A binder at this site on the DUF469 domain-containing protein from Betaproteobacteria faced a mixed chemical problem. Glycine-rich strands offered backbone polar groups but few side chains to grip, while the surrounding helices and loops mixed aromatic rings with charges. Any water displaced from the polar groups had to be paid for with hydrogen bonds or close packing.

The binder was a 126-residue nanobody, numbered sequentially along its chain rather than by an antibody scheme. All structures and binding outcomes here are predictions from modeled interfaces, not measurements.

Target sequence: MLTSLSARKLARLNRRQRKKRHVAEFQELGFALSVSFHTPLDEAARDAYFDALIGTVEGLGLAYGGGDTGGFVTVSGRGSVSPAQRDSLLAWLRGWPAVAEARAGDWQDAWYGWN

Starting nanobody: QVQLQESGGGLVMTGGSLRLSCAVSGRTSRIWAMAWFRQAPGKEREFVSGMNWNSGRTYSADSVKDRFTISRDKTKNTVYLQMNSLKPEDTAVYYCAAFVRGSGGFKLEPENAKYWGQGTQVTVSS

Predicted complex (target, then binder):
């Protein structure tokens, strides 16, 4: 169960309540992202990287939160990240000159699983 | 670079309601989340409620999740905390905090916030 609700409470919910609470068939998934750099970025390099990252993430319909070495990726709006969106972001990251390694964690609940 | 100003605190009776506001100004393009924290006398600053700035997803501490609601007005760059069914244990200074991409981790914890407001006092009398 990838929710903060008890099994007893979840069993009581109708379809509309499950949708409103983003549980069961309405669960939304994201993933944790880990990034390392060949050398620490100076301020200008970090700004350039994050401007490009934000543009790429938003262009894929995704949202990124967190710092320069790690964060959490969800869709912008509602729904789950697709494997294609994840793989596109990882490919872009691995092509960025300063990035030494980029890894995606397992799928995690976007509402309850990472706070 | 970012300034946060809380308002809306005050004295209220048990069972009452208040709405806190946090006006956000300055370089806001890197903000990925906003949150409310509170600090009662003699206690550590604790998470109350937060919102992912892009997705609109919200998170709340268990002690408040069915009484407090975080929201935003994008046109005004303002974050709100609607507090209902207030209890004496909600008495605290409430702080607005901004989480910026490229600074800190991704958990909504005090050490990961880049910018803080000055706080607004909420006092709930019995």
């Amino acid at each position: 169960m990838l929710t903060s609700l008890s099994a007893r409470k979840l069993a009581r919910l109708n379809r509309r309540q499950r949708k409103k609470r983003h549980v069961a068939e309405f669960q939304e998934l994201g993933f944790a992202l880990s990034v390392s750099f060949h050398t620490p970025l100076d301020e200008a390099a970090r700004d350039a990287y994050f401007d490009a990252l934000i543009g790429t993430v938003e262009g894929l319909g995704l949202a990124y939160g967190g710092g320069d070495t790690g964060g959490f990726v969800t869709v912008s709006g509602r729904g789950s990240v697709s494997p294609a969106q994840r793989d596109s972001l990882l490919a872009w990251l691995r092509g960025w000159p300063a990035v030494a390694e980029a890894r995606a964690g397992d799928w995690q609940d976007a509402w309850y699983g990472w706070n | 670079q970012v300034q946060l100003q809380e308002s809306g605190g005050g004295l209220v009776m048990t069972g009452g309601s208040l709405r806190l506001s946090c006006a956000v100004s300055g370089r806001t393009s890197r903000i990925w989340a906003m949150a409310w924290f509170r600090q009662a006398p003699g206690k550590e600053r604790e998470f109350v409620s937060g919102m992912n700035w892009n997705s609109g997803r919200t998170y709340s501490a268990d002690s408040v999740k069915d009484r407090f609601t975080i929201s935003r007005d994008k046109t005004k760059n303002t974050v709100y905390l609607q507090m209902n069914s207030l209890k004496p244990e909600d008495t605290a200074v409430y702080y607005c905090a901004a989480f910026v991409r490229g600074s800190g981790g991704f958990k909504l914890e005090p050490e990961n916030a880049k910018y803080w407001g000055q706080g607004t006092q909420v006092t709930v009398s019995s």

Each trial made substitutions in the parent sequence, meaning the best nanobody up to that point.

## Trial 1: R30N and R101K

Arg30 in CDR1 formed a salt bridge with target Asp51 and hydrogen-bonded to the Asp47 backbone. Arg101 in CDR3 lay against target Phe50 and Ile54 and bonded to the Tyr64 backbone.

For predicted binding, the pair was detrimental and was dropped. No reliable pose emerged, so any explanation, such as lost reach toward the target helix, remained tentative.

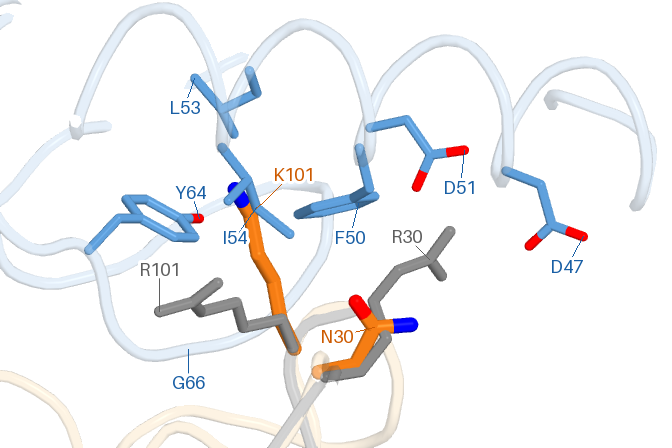
R101K and R30N laid onto the parent's pose near target Asp47, Phe50, Asp51 and Ile54, with old side chains gray, new ones orange and target residues blue. Dashes in these pictures mark polar contacts in a single prediction; a bond that most other predictions lack is treated as absent in the text.

## Trial 2: R30N and S55N

The Arg30 substitution was now paired with one at Ser55 in CDR2, whose backbone hydrogen-bonded to target Arg78.

Against the parent sequence, the variant roughly tied on predicted affinity and was not kept. Asn30 made no lasting contact, but Asn55 bonded to target Thr74 and touched Ser76, and binder Phe106 reached target Ala32. Either the salt bridge mattered little or these gains offset it.

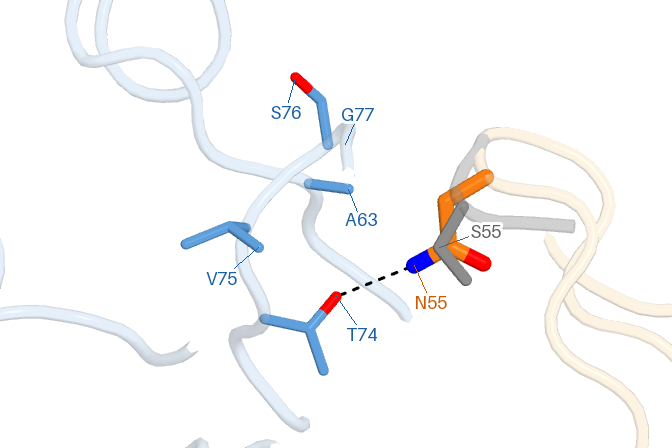
S55N beside target Thr74, Val75 and Ser76.

## Trial 3: S55T and G104P

Ser55 and CDR3's Gly104 both bound through their backbones, to target Arg78 and Gly67 respectively.

When the pair was modeled, the complex was destabilized, and the parent stayed. The pose was uncertain. Proline lacks an amide hydrogen and restricts the backbone, which may have disturbed CDR3, though threonine's branching could also have contributed.

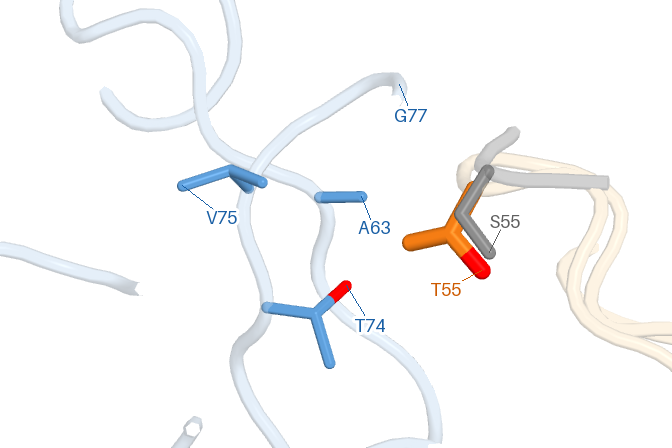
S55T laid onto the parent's pose, near target Ala63, Thr74 and Val75.

## Trial 4: S55R and L108D

Ser55 contacted target Arg78, whereas Leu108 in CDR3 had no consistent partner.

With these substitutions, the predicted hold on the target loosened greatly, and both were discarded. No dependable pose was found. A positive charge near target Arg78, or a carboxylate replacing a hydrophobic side chain, might have been responsible.

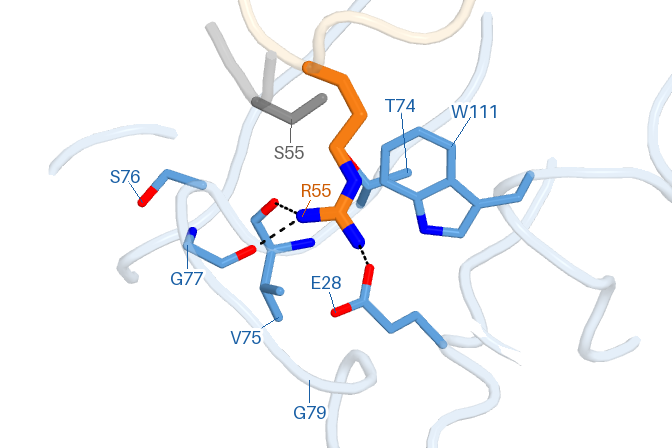
S55R near target Glu28, Thr74 and Trp111.

## Trial 5: R57L and Y59F

Arg57 in CDR2 paired with target Glu28, hydrogen-bonded to Thr74 and the backbones of Val75, Gly77 and Gly79, and rested on Ala110 and Trp111. Binder Tyr59 packed against target Trp111 and Trp114 and bonded to Trp114 and the Ala110 backbone.

Once both were replaced, the nanobody became a weaker predicted binder, so the parent stood. Its placement was unreliable, but leucine could not have reproduced arginine's polar network.

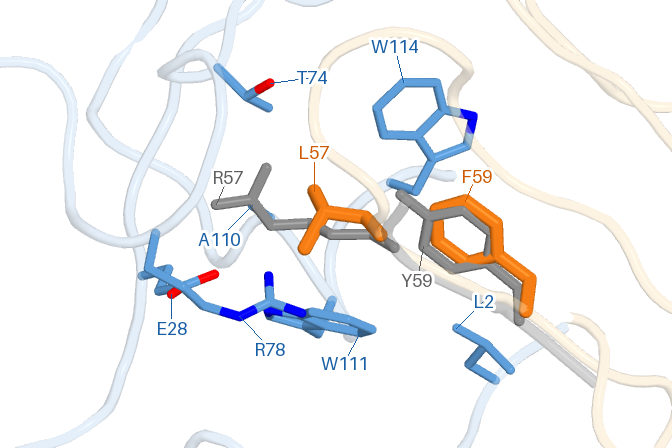
R57L and Y59F near target Glu28, Thr74, Trp111 and Trp114.

## Trial 6: W32N and R57Q

Trp32 in CDR1 covered target Gly65, Gly66 and Trp114, while Arg57 held the network around target Glu28.

For predicted binding, the pair was severely detrimental and was rejected. No trustworthy pose resulted. Small neutral amides probably replaced neither the indole's flat surface nor arginine's charge and reach, although the two losses could not be separated.

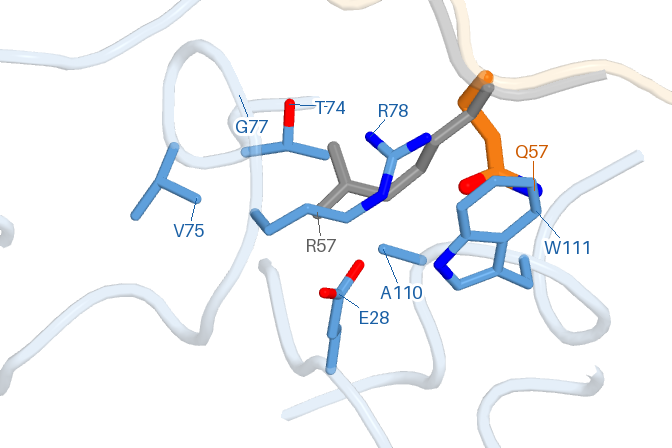
R57Q laid onto the parent's pose, near target Glu28, Thr74 and Trp111.

## Trial 7: R101Y and F106Y

Arg101 lay on target Phe50 and Ile54. Phe106, also in CDR3, sat against target Gly71, Phe72 and Trp114.

The variant beat the parent by a wide margin in predicted affinity and became the new parent sequence. Tyr101 retained arginine's packing and the bond to the target Tyr64 backbone, and added packing on Tyr64 itself. Tyr106 kept phenylalanine's partners. A ring plausibly suited the hydrophobic patch facing position 101, but neither substitution was tested alone.

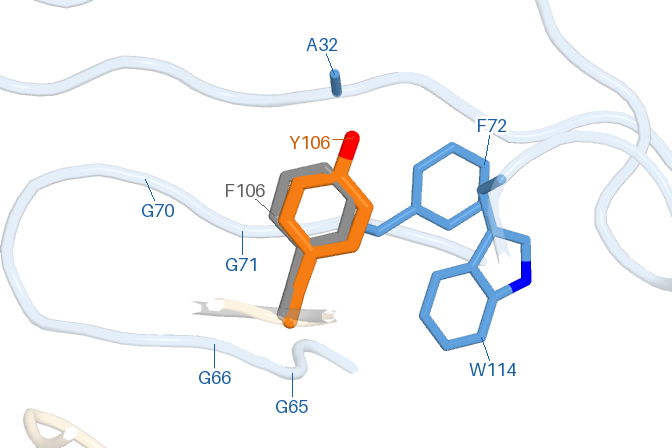
F106Y among target Gly71, Phe72 and Trp114.

## Trial 8: Y59F and L108W

Tyr59 engaged target Ala110, Trp111 and Trp114, while Leu108 had no steady partner.

The modeled complex was stabilized, and both substitutions were carried forward. Phe59 gave up tyrosine's hydrogen bonds and packed against target Tyr112 and Asn115. Trp108 lay on target Trp114 and paired with it backbone to backbone, and binder Lys107 bonded to the target Asn115 backbone. Together they seemed to grip the target's C-terminal loop more fully.

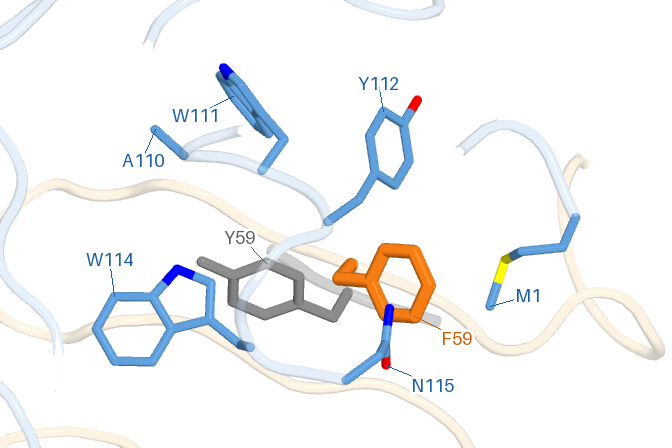
Y59F beside target Trp111, Tyr112, Trp114 and Asn115.

## Trial 9: G102H and Y106L

Gly102 in CDR3 made a backbone hydrogen bond with target Gly66, and Tyr106 packed against target Gly71, Phe72 and Trp114.

The predicted hold loosened sharply, and the parent was retained. His102 touched target Arg46 and Phe50 but lost the backbone bond. Leu106 no longer reached target Phe72, and binder Lys107 released target Asn115. Leucine probably filled this aromatic surface less well than a ring.

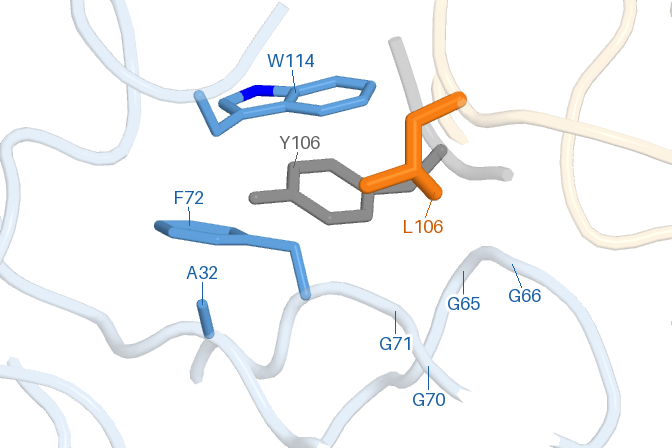
Y106L among target Gly71, Phe72 and Trp114.

## Trial 10: V100S and G104V

Val100 in CDR3 only grazed target Gly66, and Gly104 paired with the target Gly67 backbone.

The nanobody became neither a clearly tighter nor a weaker predicted binder, and the parent stayed. Ser100 remained peripheral, and Val104 lost the backbone pairing. Hydrogen bonds from binder Trp32, Asn52 and Tyr101 to target Gly66, Trp114 and Tyr64, respectively, may have compensated.

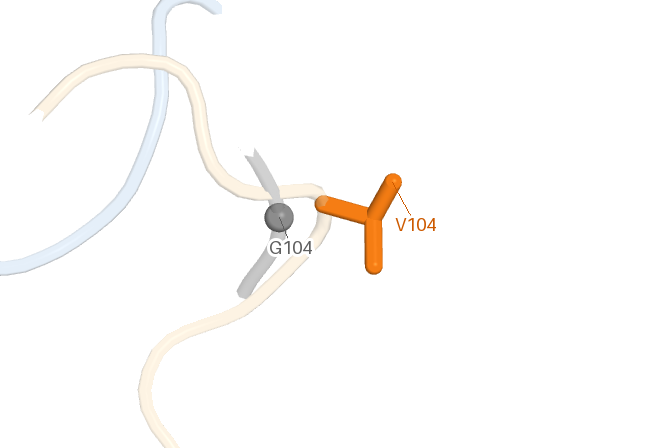
G104V, with no target residue close enough to be drawn.

## Trial 11: Y101R and W108L

Both substitutions restored starting residues. Tyr101 had packed on target Phe50, Ile54 and Tyr64, and Trp108 on target Trp114.

For predicted binding, the reversal was strongly detrimental and was dropped. Arg101 gained a salt bridge with target Glu58 but lost the Tyr64 packing. Leu108 still touched target Trp114, without the backbone bond. Binder Arg30 and Lys107 also let go of target Asp47 and Asn115. The new charge pair apparently could not make up for losing the rings.

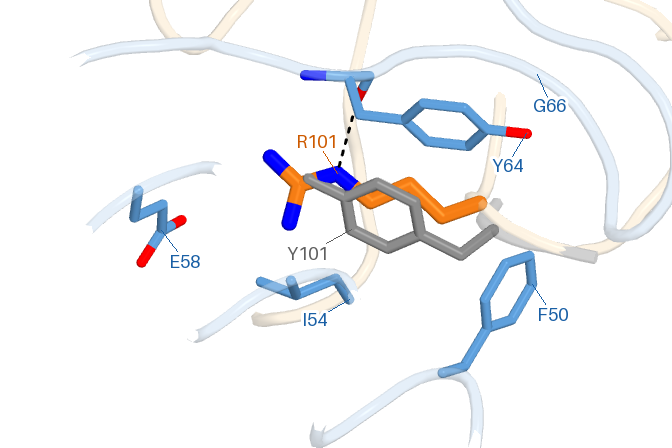
Y101R near target Phe50, Ile54, Glu58 and Tyr64.

## Trial 12: G104Q and G105A

Gly104 bonded to the target Gly67 backbone, and its CDR3 neighbor Gly105 brushed target Gly66.

The variant lost to the parent on predicted affinity and was set aside. Gln104 kept the backbone bond, Ala105 made no steady contact, and binder Tyr101 bonded to the target Tyr64 backbone. These contacts hardly explained the loss, though the loop may have needed glycine's flexibility at 105.

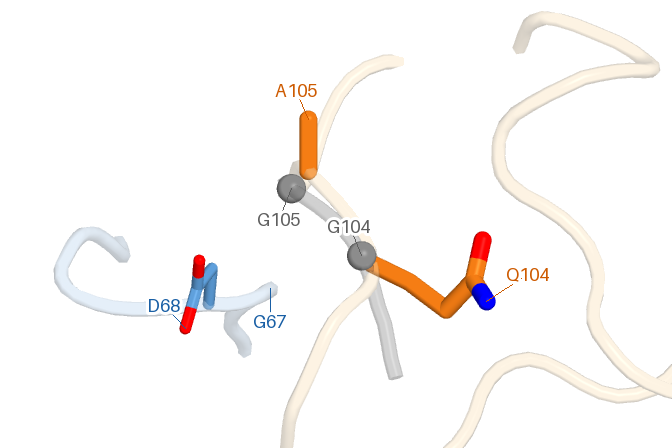
G104Q and G105A near target Gly67 and Asp68.

## Trial 13: F59W and G102P

Phe59 rested on target Tyr112 and Asn115, and Gly102 paired with the target Gly66 backbone.

The modeled stability of the complex was essentially unaffected, so the parent remained. Trp59 kept the packing and added a hydrogen bond to target Asn115. Pro102 lay against target Arg46, Phe50 and Gly67. Binder Ser103 took over the bond to target Gly66, while binder Gly104 lost its own. The loop seemed to trade one set of contacts for another.

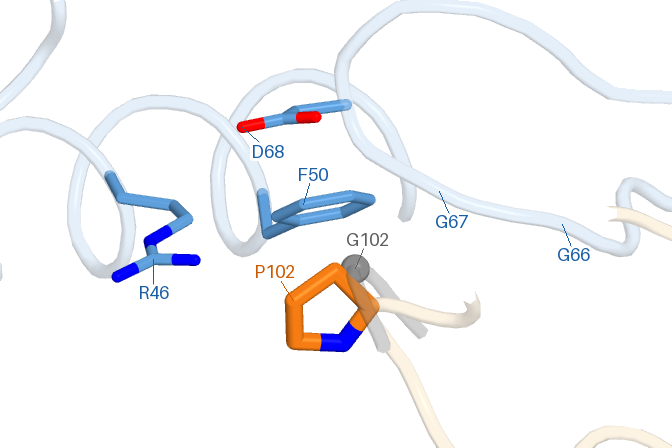
G102P beside target Arg46, Phe50 and Gly66.

## Trial 14: T58S and G104F

Thr58 in CDR2 made only glancing contact with target Trp111, and Gly104 bonded to the target Gly67 backbone.

The predicted hold tightened, and this variant became the parent sequence. Ser58 stayed marginal, and Phe104 kept the backbone bond without any evident ring packing. Binder Gly102 switched its backbone pairing from target Gly66 to Asp68, while binder Trp32 and Tyr101 bonded to the target Gly66 and Tyr64 backbones. The benefit may have come indirectly, through loop shape.

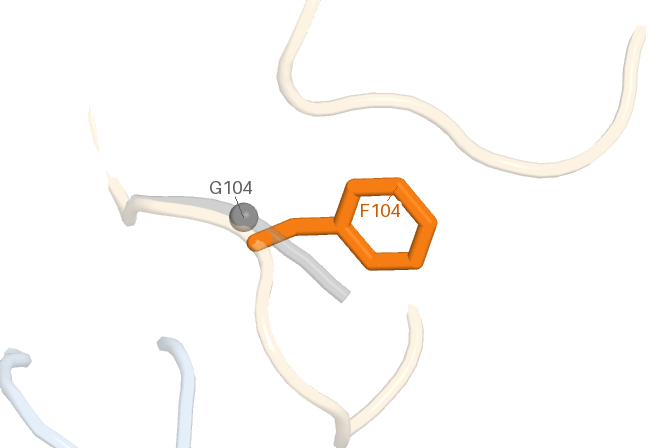
G104F, with no target residue near enough to be shown.

## Trial 15: G105S and Y106F

Gly105 skimmed target Gly66, and Tyr106 sat on target Gly71, Phe72 and Trp114.

The nanobody became a much weaker predicted binder, and neither substitution was kept. Phe106 had the same partners, and Ser105 had no steady one. Binder Trp32, Gly102 and Lys107 lost their bonds to the target backbone. As in trial 12, a side chain at 105 may have distorted the loop, but the missing hydroxyl at 106 could also have mattered.

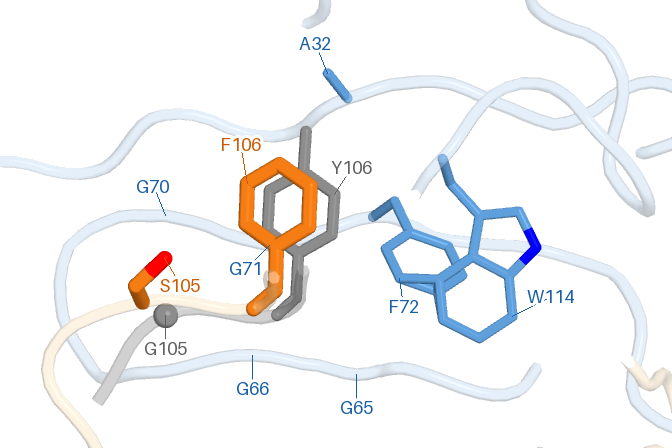
Y106F and G105S near target Gly66, Gly71, Phe72 and Trp114.

## Trial 16: F59W and Y106E

Phe59 touched target Tyr112 and Asn115, while Tyr106 occupied the surface around target Phe72.

For predicted binding, the pair was highly detrimental and was discarded. Trp59 shifted onto target Trp114 and Asn115 and bonded to the Trp111 backbone. Glu106 found no stable partner, and binder Trp32 and Gly102 lost their bonds to the target backbone. Because F59W had appeared in a tie, the likelier cause was a carboxylate facing a nonpolar surface.

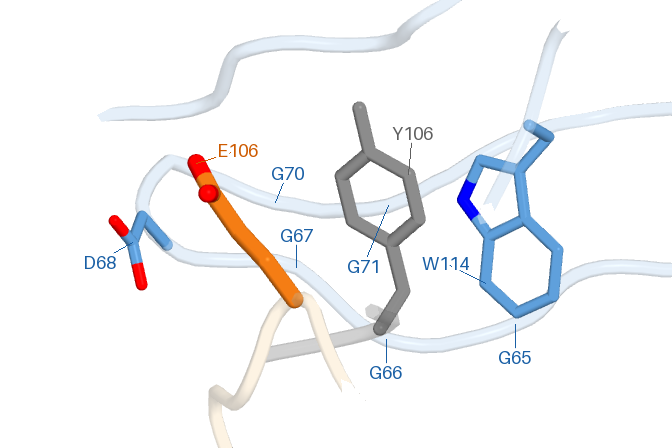
Y106E near target Gly66, Gly71 and Trp114.

## Trial 17: N52G and S58N

In CDR2, Asn52 packed against target Trp114, and Ser58 lightly touched target Trp111.

The variant fell far behind the parent on predicted affinity and was dropped. Gly52 lost its contact, Asn58 remained peripheral, and binder Trp32 lost its bond to target Gly66. Removing the side chain at 52 possibly left a gap beside the target's indole.

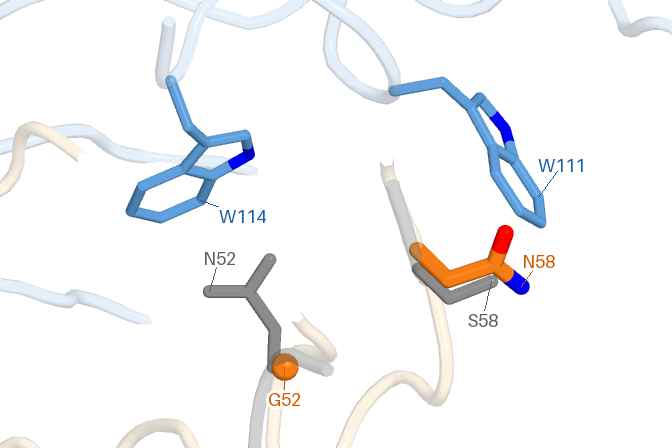
N52G and S58N near target Trp111 and Trp114.

## Trial 18: N52T and Y106R

Asn52 and Tyr106 both touched target Trp114, with Tyr106 also covering target Gly71 and Phe72.

The modeled complex was greatly destabilized, and the parent stood. Thr52 still touched target Trp114. Arg106 contacted target Phe72 and Trp114 and bonded to Gln108, but left Gly71. Binder Phe59 moved onto target Trp111 and Trp114, and binder Trp32 lost its bond to target Gly66. Arginine probably fitted this flat surface poorly, although threonine may have shared the blame.

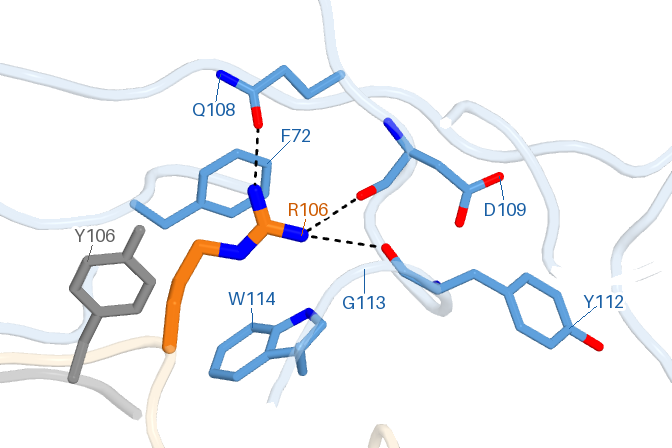
Y106R near target Phe72, Gln108 and Trp114, with the old binder laid onto the new pose.

## The final design

The best design came from trial 14 and carried T58S, Y59F, R101Y, G104F, F106Y and L108W. Its predicted binding was far better than the starting nanobody's, and its interface was modeled with confidence.

Final nanobody: QVQLQESGGGLVMTGGSLRLSCAVSGRTSRIWAMAWFRQAPGKEREFVSGMNWNSGRSFSADSVKDRFTISRDKTKNTVYLQMNSLKPEDTAVYYCAAFVYGSFGYKWEPENAKYWGQGTQVTVSS

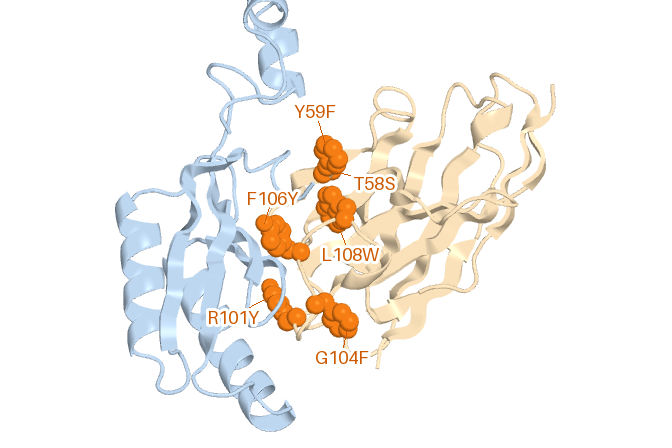
The whole final complex, with the target pale blue, the binder pale orange and side chains that differ from the start as orange spheres.

## What this target wants

The predictions favored aromatic side chains on the target's nonpolar and glycine-rich surfaces. Tyr101 covered target Phe50, Ile54 and Tyr64, and Tyr106 covered target Gly71, Phe72 and Trp114. That tryptophan was a hub, also contacted by binder Trp32, Asn52, Lys107 and Trp108. Binder Phe59 lay on target Tyr112 and Asn115.

Among polar contacts, the predictions favored keeping Arg57, with its salt bridge to target Glu28 and its bonds to nearby backbone. Arg30's pairing with target Asp47 and Asp51 looked less essential. CDR3 needed a shape that allowed backbone bonds to the target around Gly67 and Asp68. Phenylalanine at 104 and glycine at 105 were part of the preferred arrangement.

The disfavored variants included those with aliphatic or charged residues at 106, shorter or neutral residues at 57, a side chain at 105, replacements for Trp32 or Asn52, or loss of the rings at 101 and 108. Since every trial changed two positions, these preferences are inferences from paired substitutions.